Nanobody substitutions against a winged helix-turn-helix protein

A glutamate on a target helix sat in the middle of the site, where it could offer both a carboxylate for hydrogen bonding and a short carbon stem for packing. The target was a winged helix-turn-helix domain-containing protein from Bacteroidota, possibly a single domain of it, and the binder was a nanobody (VHH). Nothing was measured at the bench: all structures and effects on binding were computed predictions.

Target sequence: HVQQLTEREACLIEYLYLNHNQLLKRDQILMSVWKKDDYFTGRSMDVFISRLRKYFNSDPKIKIESVRNIGLEFKIEKP

Starting nanobody: QVQLQESGGGLVQAGGSLRLSCAASRSSISTYRMNWYRQPPGMQRELVATIFIIGILEYADSVKGRFTISRDRARNTVYLQMNSLKPEDTGVYYCNAEPFTIPRLGLEGYWGQGTQVTVSS

The two are predicted to dock like this:
Amino acid sequence: HVQQLTEREACLIEYLYLNHNQLLKRDQILMSVWKKDDYFTGRSMDVFISRLRKYFNSDPKIKIESVRNIGLEFKIEKP
Amino acid sequence: QVQLQESGGGLVQAGGSLRLSCAASRSSISTYRMNWYRQPPGMQRELVATIFIIGILEYADSVKGRFTISRDRARNTVYLQMNSLKPEDTGVYYCNAEPFTIPRLGLEGYWGQGTQVTVSS
């Protein structure tokens, strides 16, 4: 499974992976990947998260779970 | 996929410095986790330094404080600055590009041909 990724997508996936199975606050993700946490970067992040969910749709061991108004968790189940 | 060519190796006296370059083509290094490995004579290849896609740097304990990995996105090149070289640093240095592929953790990487570094006492 090789997906051509933009630089932002690759950076975001890597960050989530490095912190997998941990709840990450939205501000934390924005500051790490976008280097700022304003309104527009928050909306941009939501678009990227939606894309990432589609990329991993066929692998049931991987889920990107949202915690309402708090953040995200990149869950990976081990074989 | 990405092609890698190392350069900058050579013979240097202990305490000296070298800068290795890893020029990439056919793909941007910005979407790869980039690594330097080395293979000392008669030993297995070992990880020396990593620059993650997000920009985090990691080093093997044996080179911390002496080696610096960096990248120049405009030139599509990764560098390894090696200072305070020791005879133990002798080996073939390889550049490696790891595509980020989930769920396939740590699968295929792309390798250069290597560049010889020899540190004499």

Numbering ran sequentially along each chain, without an antibody scheme. The glutamate was target E14, which hydrogen bonded to the backbone of binder I53 and I54 in CDR2. These isoleucines and their neighbour F52 together covered target A10, C11, E14, Y15, L18 and S32. In CDR1, S30 lay against target E7 and T31 against target A10, while framework R73 formed a salt bridge with target E7. From CDR3, F100, I102 and L105 shared a hydrophobic patch of target I13, Y17 and F56. This design was the first template, meaning the running best on which each trial was built and against which it was judged.

Trial 1, F52→I + L105→A, scored below the template. Binder F52 had rested on target E14 and L18, and binder L105 on target Y17. Both substitutions removed nonpolar surface, a plausible cost, but the variant could not be placed reliably and neither change was isolated.

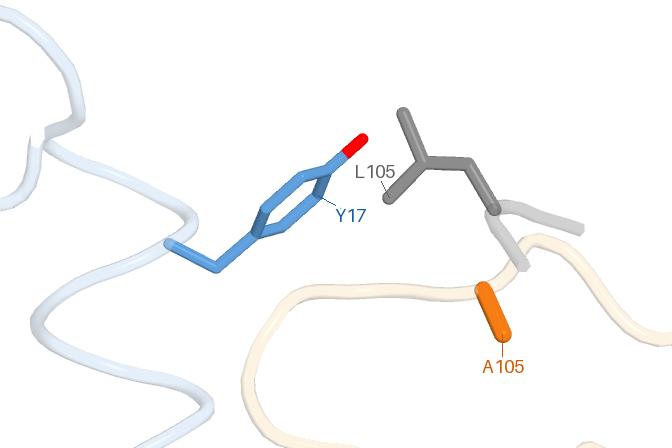
L105→A laid onto the template's pose near target Y17, with the old side chain gray, the new one orange and the target blue. Throughout, dashed lines are the polar contacts of just the one model drawn; only those that persist from model to model count as bonds in the text.

Trial 2, I54→F + F100→Y + R104→S, scored above the template. Binder F54 gave up the isoleucine's contacts with target C11 and S32 and lay across target E14, Y15 and L18. Its backbone kept the hydrogen bond to target E14 and added one to target K35. Binder Y100 stayed on target I13 and Y17 and now also touched and hydrogen bonded to E14, as suits a ring carrying a hydroxyl. Binder S104 grazed target D59, whereas the arginine had had no steady partner. The rings were plausible contributors, though the credit could not be divided. All three substitutions entered the template.

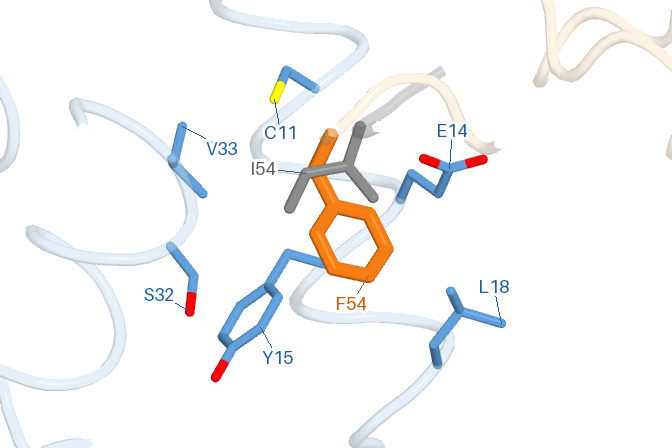
I54→F among target C11, E14, Y15, L18 and S32.

In trial 3, T31→L + F52→V, the predicted effect was strongly negative. Binder T31 had sat against target E7 and A10, and binder F52 against target E14 and L18. One side chain grew and lost its hydroxyl while the other shrank, and no dependable pose emerged to show the consequences.

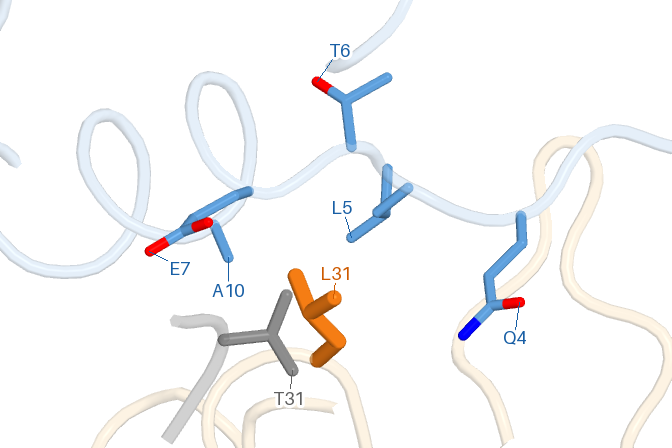
T31→L beside target L5, T6, E7 and A10.

Trial 4 combined T31→L + G106→S and scored far below the template. Binder G106 had made no lasting target contact, so the only contacts directly altered were those of binder T31 with target E7 and A10. The variant's placement was uncertain.

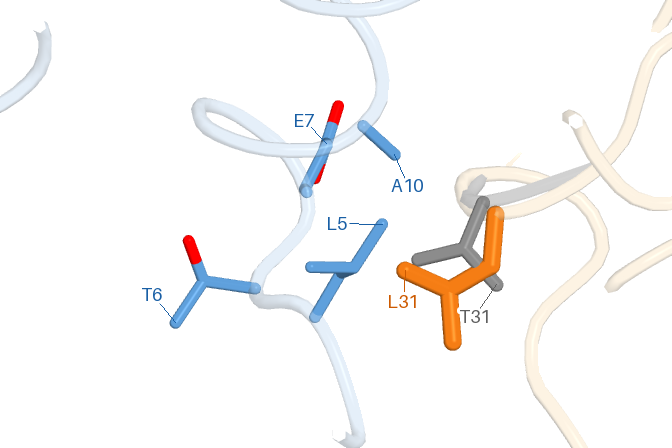
T31→L superimposed on the template's pose, with target L5, T6, E7 and A10.

Trial 5 made T31→L alone, and the predicted effect was strongly negative. On this template, the leucine was enough to leave the complex unresolved, so it could have accounted for the previous two results without their other substitutions. A larger, wholly nonpolar side chain may have fitted poorly against target E7 and A10 as the nanobody then sat.

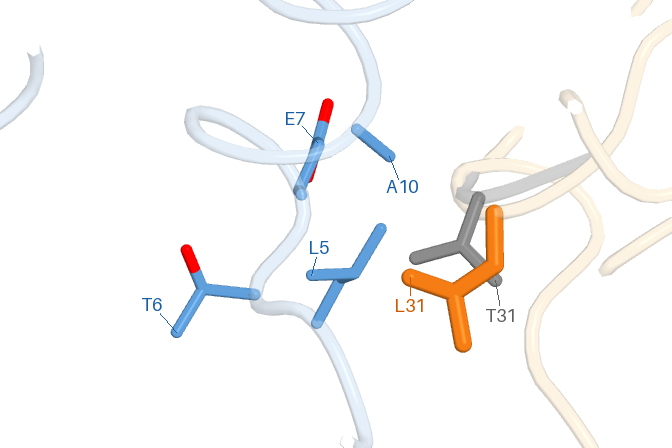
T31→L overlaid on the template's pose next to target T6, E7 and A10.

Trial 6, T31→I + F52→I + I102→L, scored far below the template. Besides altering the CDR1 and CDR2 contacts, it reshaped binder I102, which had nestled among target Q3, L5, I13, Y55 and F56. Leucine matches isoleucine in size but branches farther from the backbone, which can matter in a close fit. Without a trustworthy pose or separate variants, that remained a guess.

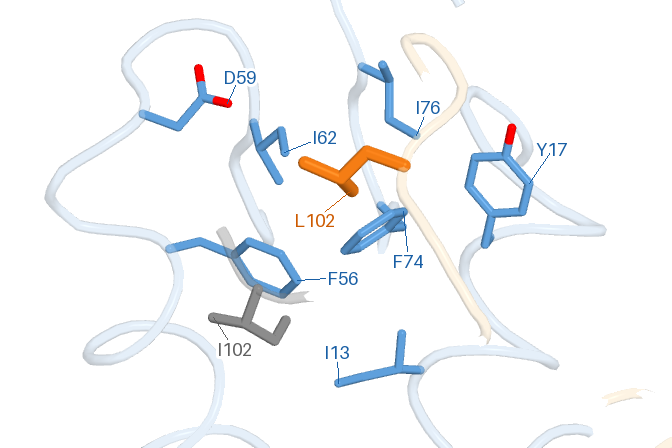
I102→L laid onto the template's pose near target I13, Y17, F56 and F74.

For trial 7, T31→N + Y100→F, the predicted effect was large and negative. Asparagine put an amide where binder T31 had met target E7 and A10, and phenylalanine removed the hydroxyl with which binder Y100 could bond to target E14. No arrangement was predicted with confidence. The starting design had formed an interface with F100, so the missing hydroxyl was not obviously the whole cause.

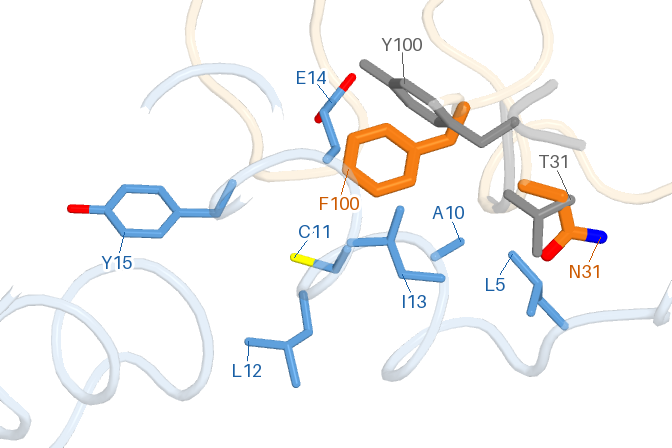
Y100→F and T31→N set onto the template's pose along target A10, I13 and E14.

Trial 8 introduced F52→Y + Y100→F + I102→L and scored far below the template. It added a hydroxyl to the ring near target E14 and L18, removed one from the ring bonded to E14, and changed the branching beside target I13 and F56. Each substitution was chemically conservative, yet together they left the nanobody without a settled position.

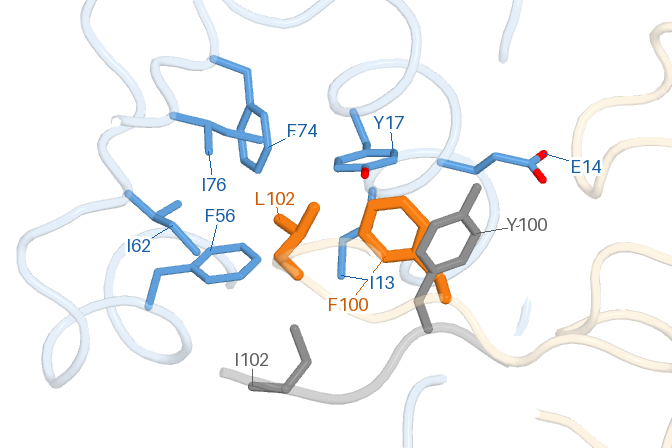
I102→L and Y100→F overlaid on the template's pose with target I13, E14, Y17 and F56.

The predicted effect of trial 9, I53→L + S104→Y, was strongly negative. Binder I53 had covered target A10, C11 and E14 while its backbone bonded to E14, and binder S104 had only brushed target D59. Different branching might have disturbed that bond, or the bulky tyrosine might have crowded CDR3. The modelled complex was too uncertain to distinguish these explanations.

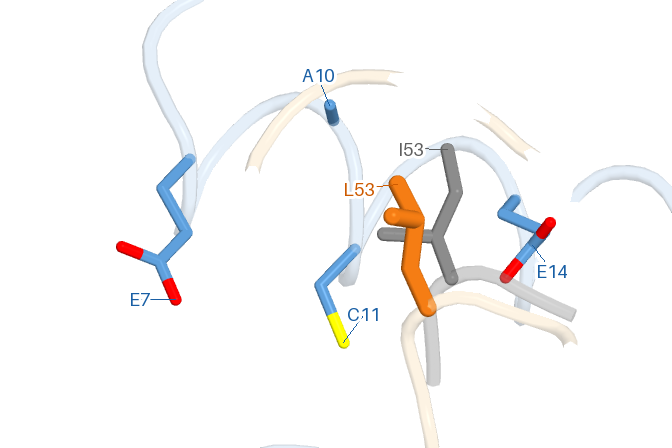
I53→L against target E7, A10, C11 and E14.

Trial 10, S30→E + F52→Y + S104→H, scored far below the template. Binder S30 had touched target E7, so a glutamate there could have met charge repulsion. The added hydroxyl near target E14 and L18 and the histidine near target D59 were also possible causes, and no reliable new contacts were available.

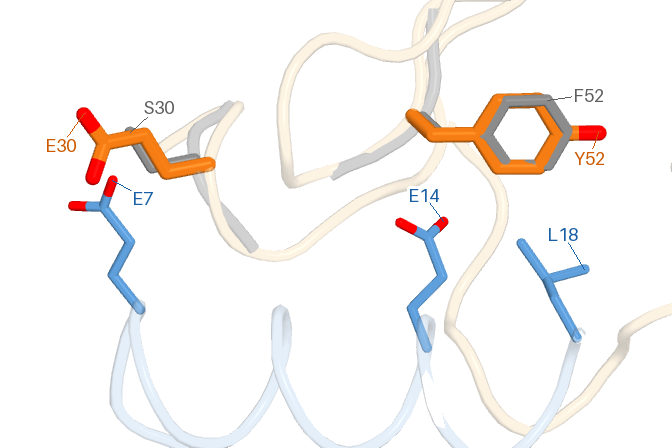
F52→Y and S30→E laid onto the template's pose beside target E7, E14 and L18.

In trial 11, F52→V + P99→R, the predicted effect was positive. Binder V52 kept contact with target E14 but no longer reached target L18, and binder R99 skimmed target Q4, whereas the proline had had no steady contact. Elsewhere, binder R33 gained a salt bridge with target E14. Binder T31 lost target A10, and binder Y100 lost both target I13 and its hydrogen bond to E14. The smaller valine may have made room for the salt bridge, or removing the proline may have let CDR3 settle differently. Both substitutions were carried forward.

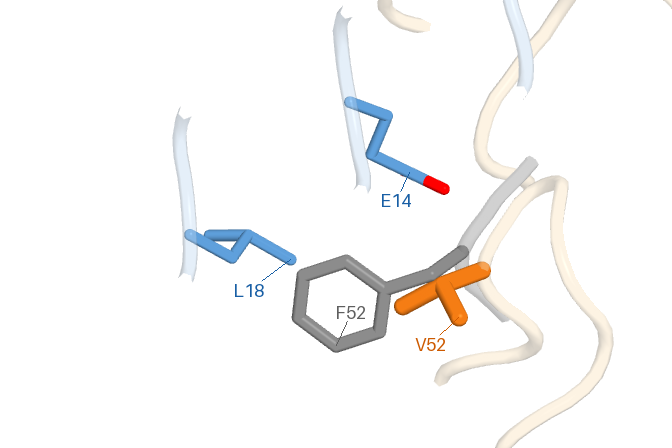
F52→V next to target E14 and L18.

Trial 12, T31→I + F54→N + I102→L, scored far below the new template. Asparagine could hardly replace the broad nonpolar face that binder F54 had laid over target E14, Y15 and L18. However, binder T31 had also touched target E7, and binder I102 had filled its hydrophobic niche while making a backbone-to-backbone hydrogen bond with target Q3. The variant had no credible pose, and any of the changes could have contributed.

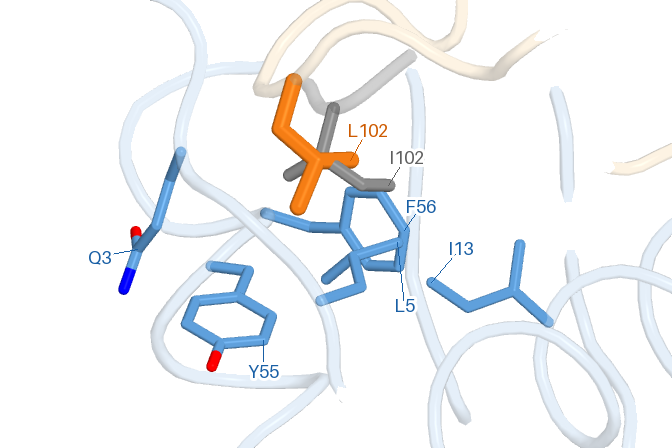
I102→L among target Q3, L5, I13, Y55 and F56.

Trial 13 paired Y100→M + P103→L, with a strongly negative predicted effect. Binder Y100 had leaned on target E14 and Y17, and binder P103 had lightly met target H1, Y55, F56, S58, D59 and I62. Trading a flat ring and a rigid proline for more flexible residues may have loosened CDR3, although the pose was too doubtful to show it.

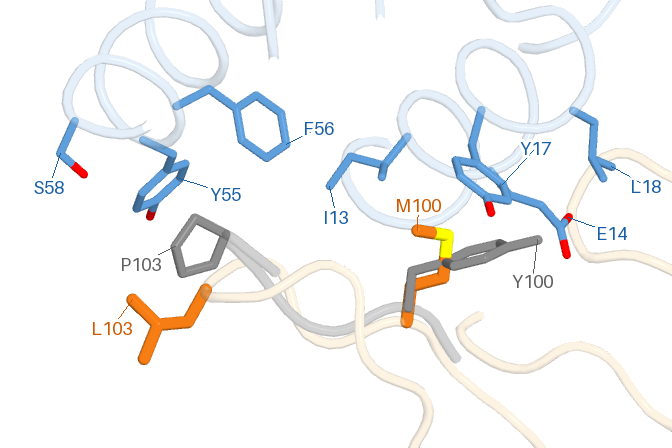
Y100→M and P103→L with target E14, Y17, Y55 and F56.

Trial 14 made T31→L alone and scored above the template. The threonine had by now touched only target E7, whereas the leucine reached both T6 and E7. Binder S28 gained a hydrogen bond to target E7, binder Y100 recovered its bond to target E14, and binder P103 settled against target F56. The leucine was kept.

The same substitution had scored far below its template in trial 5. The intervening F52→V + P99→R had taken binder position 31 off target A10, perhaps leaving room for a longer side chain. The new template also differed from the trial 3 variant only by P99→R, so that substitution mattered in this combination, although its faint contact with target Q4 did not explain why.

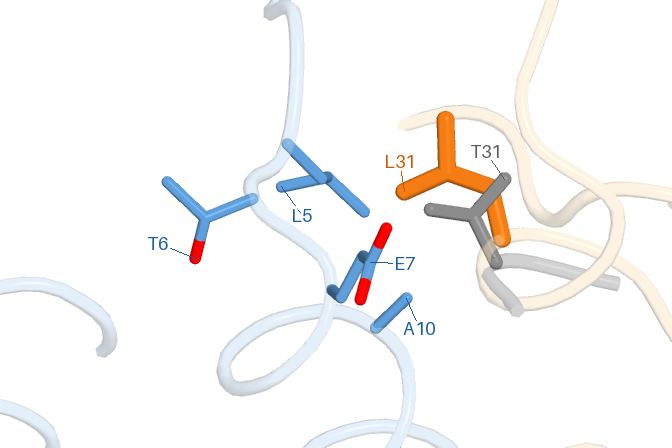
T31→L alongside target L5, T6, E7 and A10.

For trial 15, G106→S, the predicted effect was negative. Neither residue held a steady target contact, but the interface shifted elsewhere. Binder I102 gained a backbone hydrogen bond with target Q3, while binder L31 lost target T6, binder V52 lost target E14, and binder Y100 lost its hydrogen bond to that glutamate. Glycine allows backbone angles that serine disfavors, so the effect may have passed through the shape of CDR3.

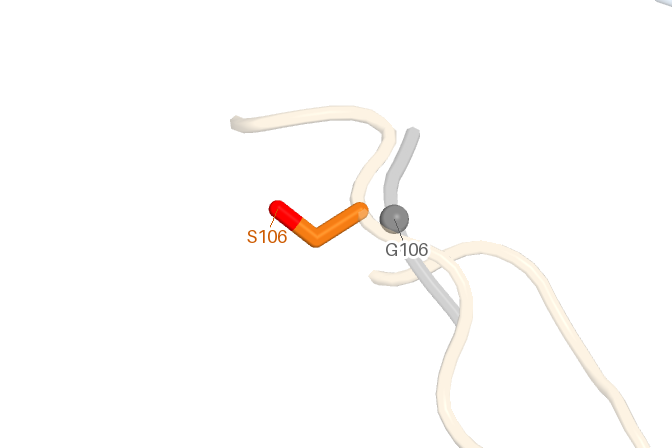
G106→S, with no target residue near enough to be drawn.

Trial 16, S30→Y + L31→W + L105→Q, scored far below the template. Large aromatic rings replaced the CDR1 side chains beside target T6 and E7, and a polar amide replaced binder L105, which had lain among target Y17, F56 and F74. Crowding and lost hydrophobic packing were both reasonable explanations, but the variant could not be positioned well enough to examine either.

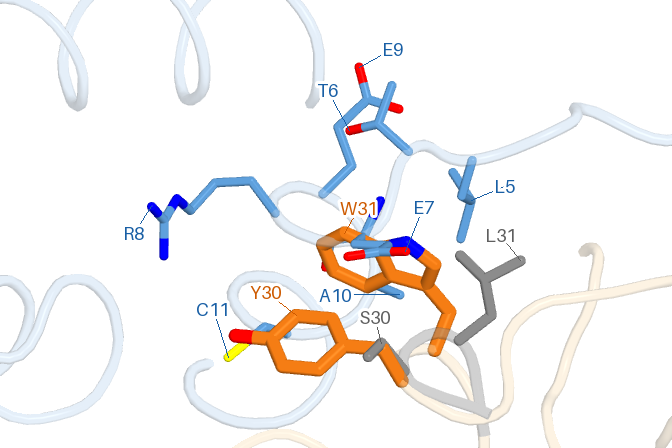
L31→W and S30→Y superimposed on the template's pose by target T6, E7 and A10.

The predicted effect of trial 17, I53→E, was negative. Binder I53 had spanned target A10, C11 and E14, whereas the glutamate touched only C11. The backbone hydrogen bonds from binder positions 53 and 54 to target E14 both disappeared, and binder I102 lost target I13. New packing of binder L57 on target L18 and binder Y100 on target I13 apparently did not compensate. A carboxylate so near target E14 was probably repelled by it.

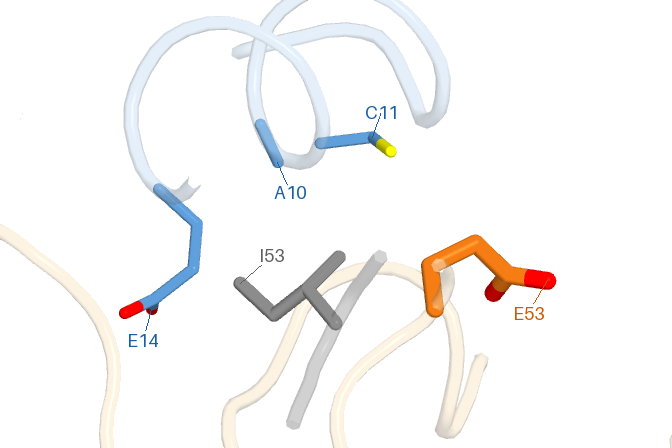
I53→E beside target A10, C11 and E14.

The best design overall came from trial 14 and carried T31→L + F52→V + I54→F + P99→R + F100→Y + R104→S. It scored far above the starting nanobody, and its interface was predicted with confidence.

Final nanobody: QVQLQESGGGLVQAGGSLRLSCAASRSSISLYRMNWYRQPPGMQRELVATIVIFGILEYADSVKGRFTISRDRARNTVYLQMNSLKPEDTGVYYCNAERYTIPSLGLEGYWGQGTQVTVSS

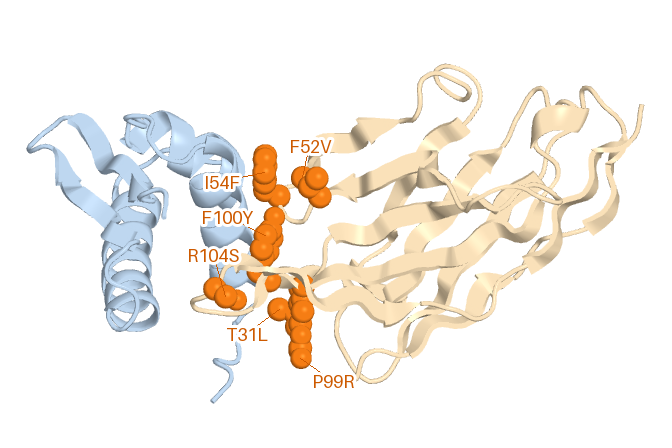
The whole final complex, with the target pale blue, the binder pale orange and side chains that differ from the start as orange spheres.

The predictions favored a binder that surrounded target E14 with complementary partners: a positive charge at binder R33, a hydroxyl-bearing ring at Y100, and backbone hydrogen bonds from positions 53 and 54. In CDR2, the favored combination was a small nonpolar V52, a branched I53 over target A10 and C11, and an aromatic F54 over target Y15 and L18. In CDR3, nonpolar I102, P103 and L105 covered the patch around target I13, Y17, F56 and F74, with arginine preferred at binder position 99 and glycine at 106 despite little or no direct contact. Near target E7, the best design kept small polar S28 and S30, and leucine at binder position 31 was favored only once V52 and R99 were both present. The predictions argued against an acidic side chain at binder position 53 and, less certainly because the substitutions came in groups, against an acid at 30, bulky rings at 30 and 31, loss of the rings at 54 and 100, altered branching at 53 and 102, and a small or polar residue at 105.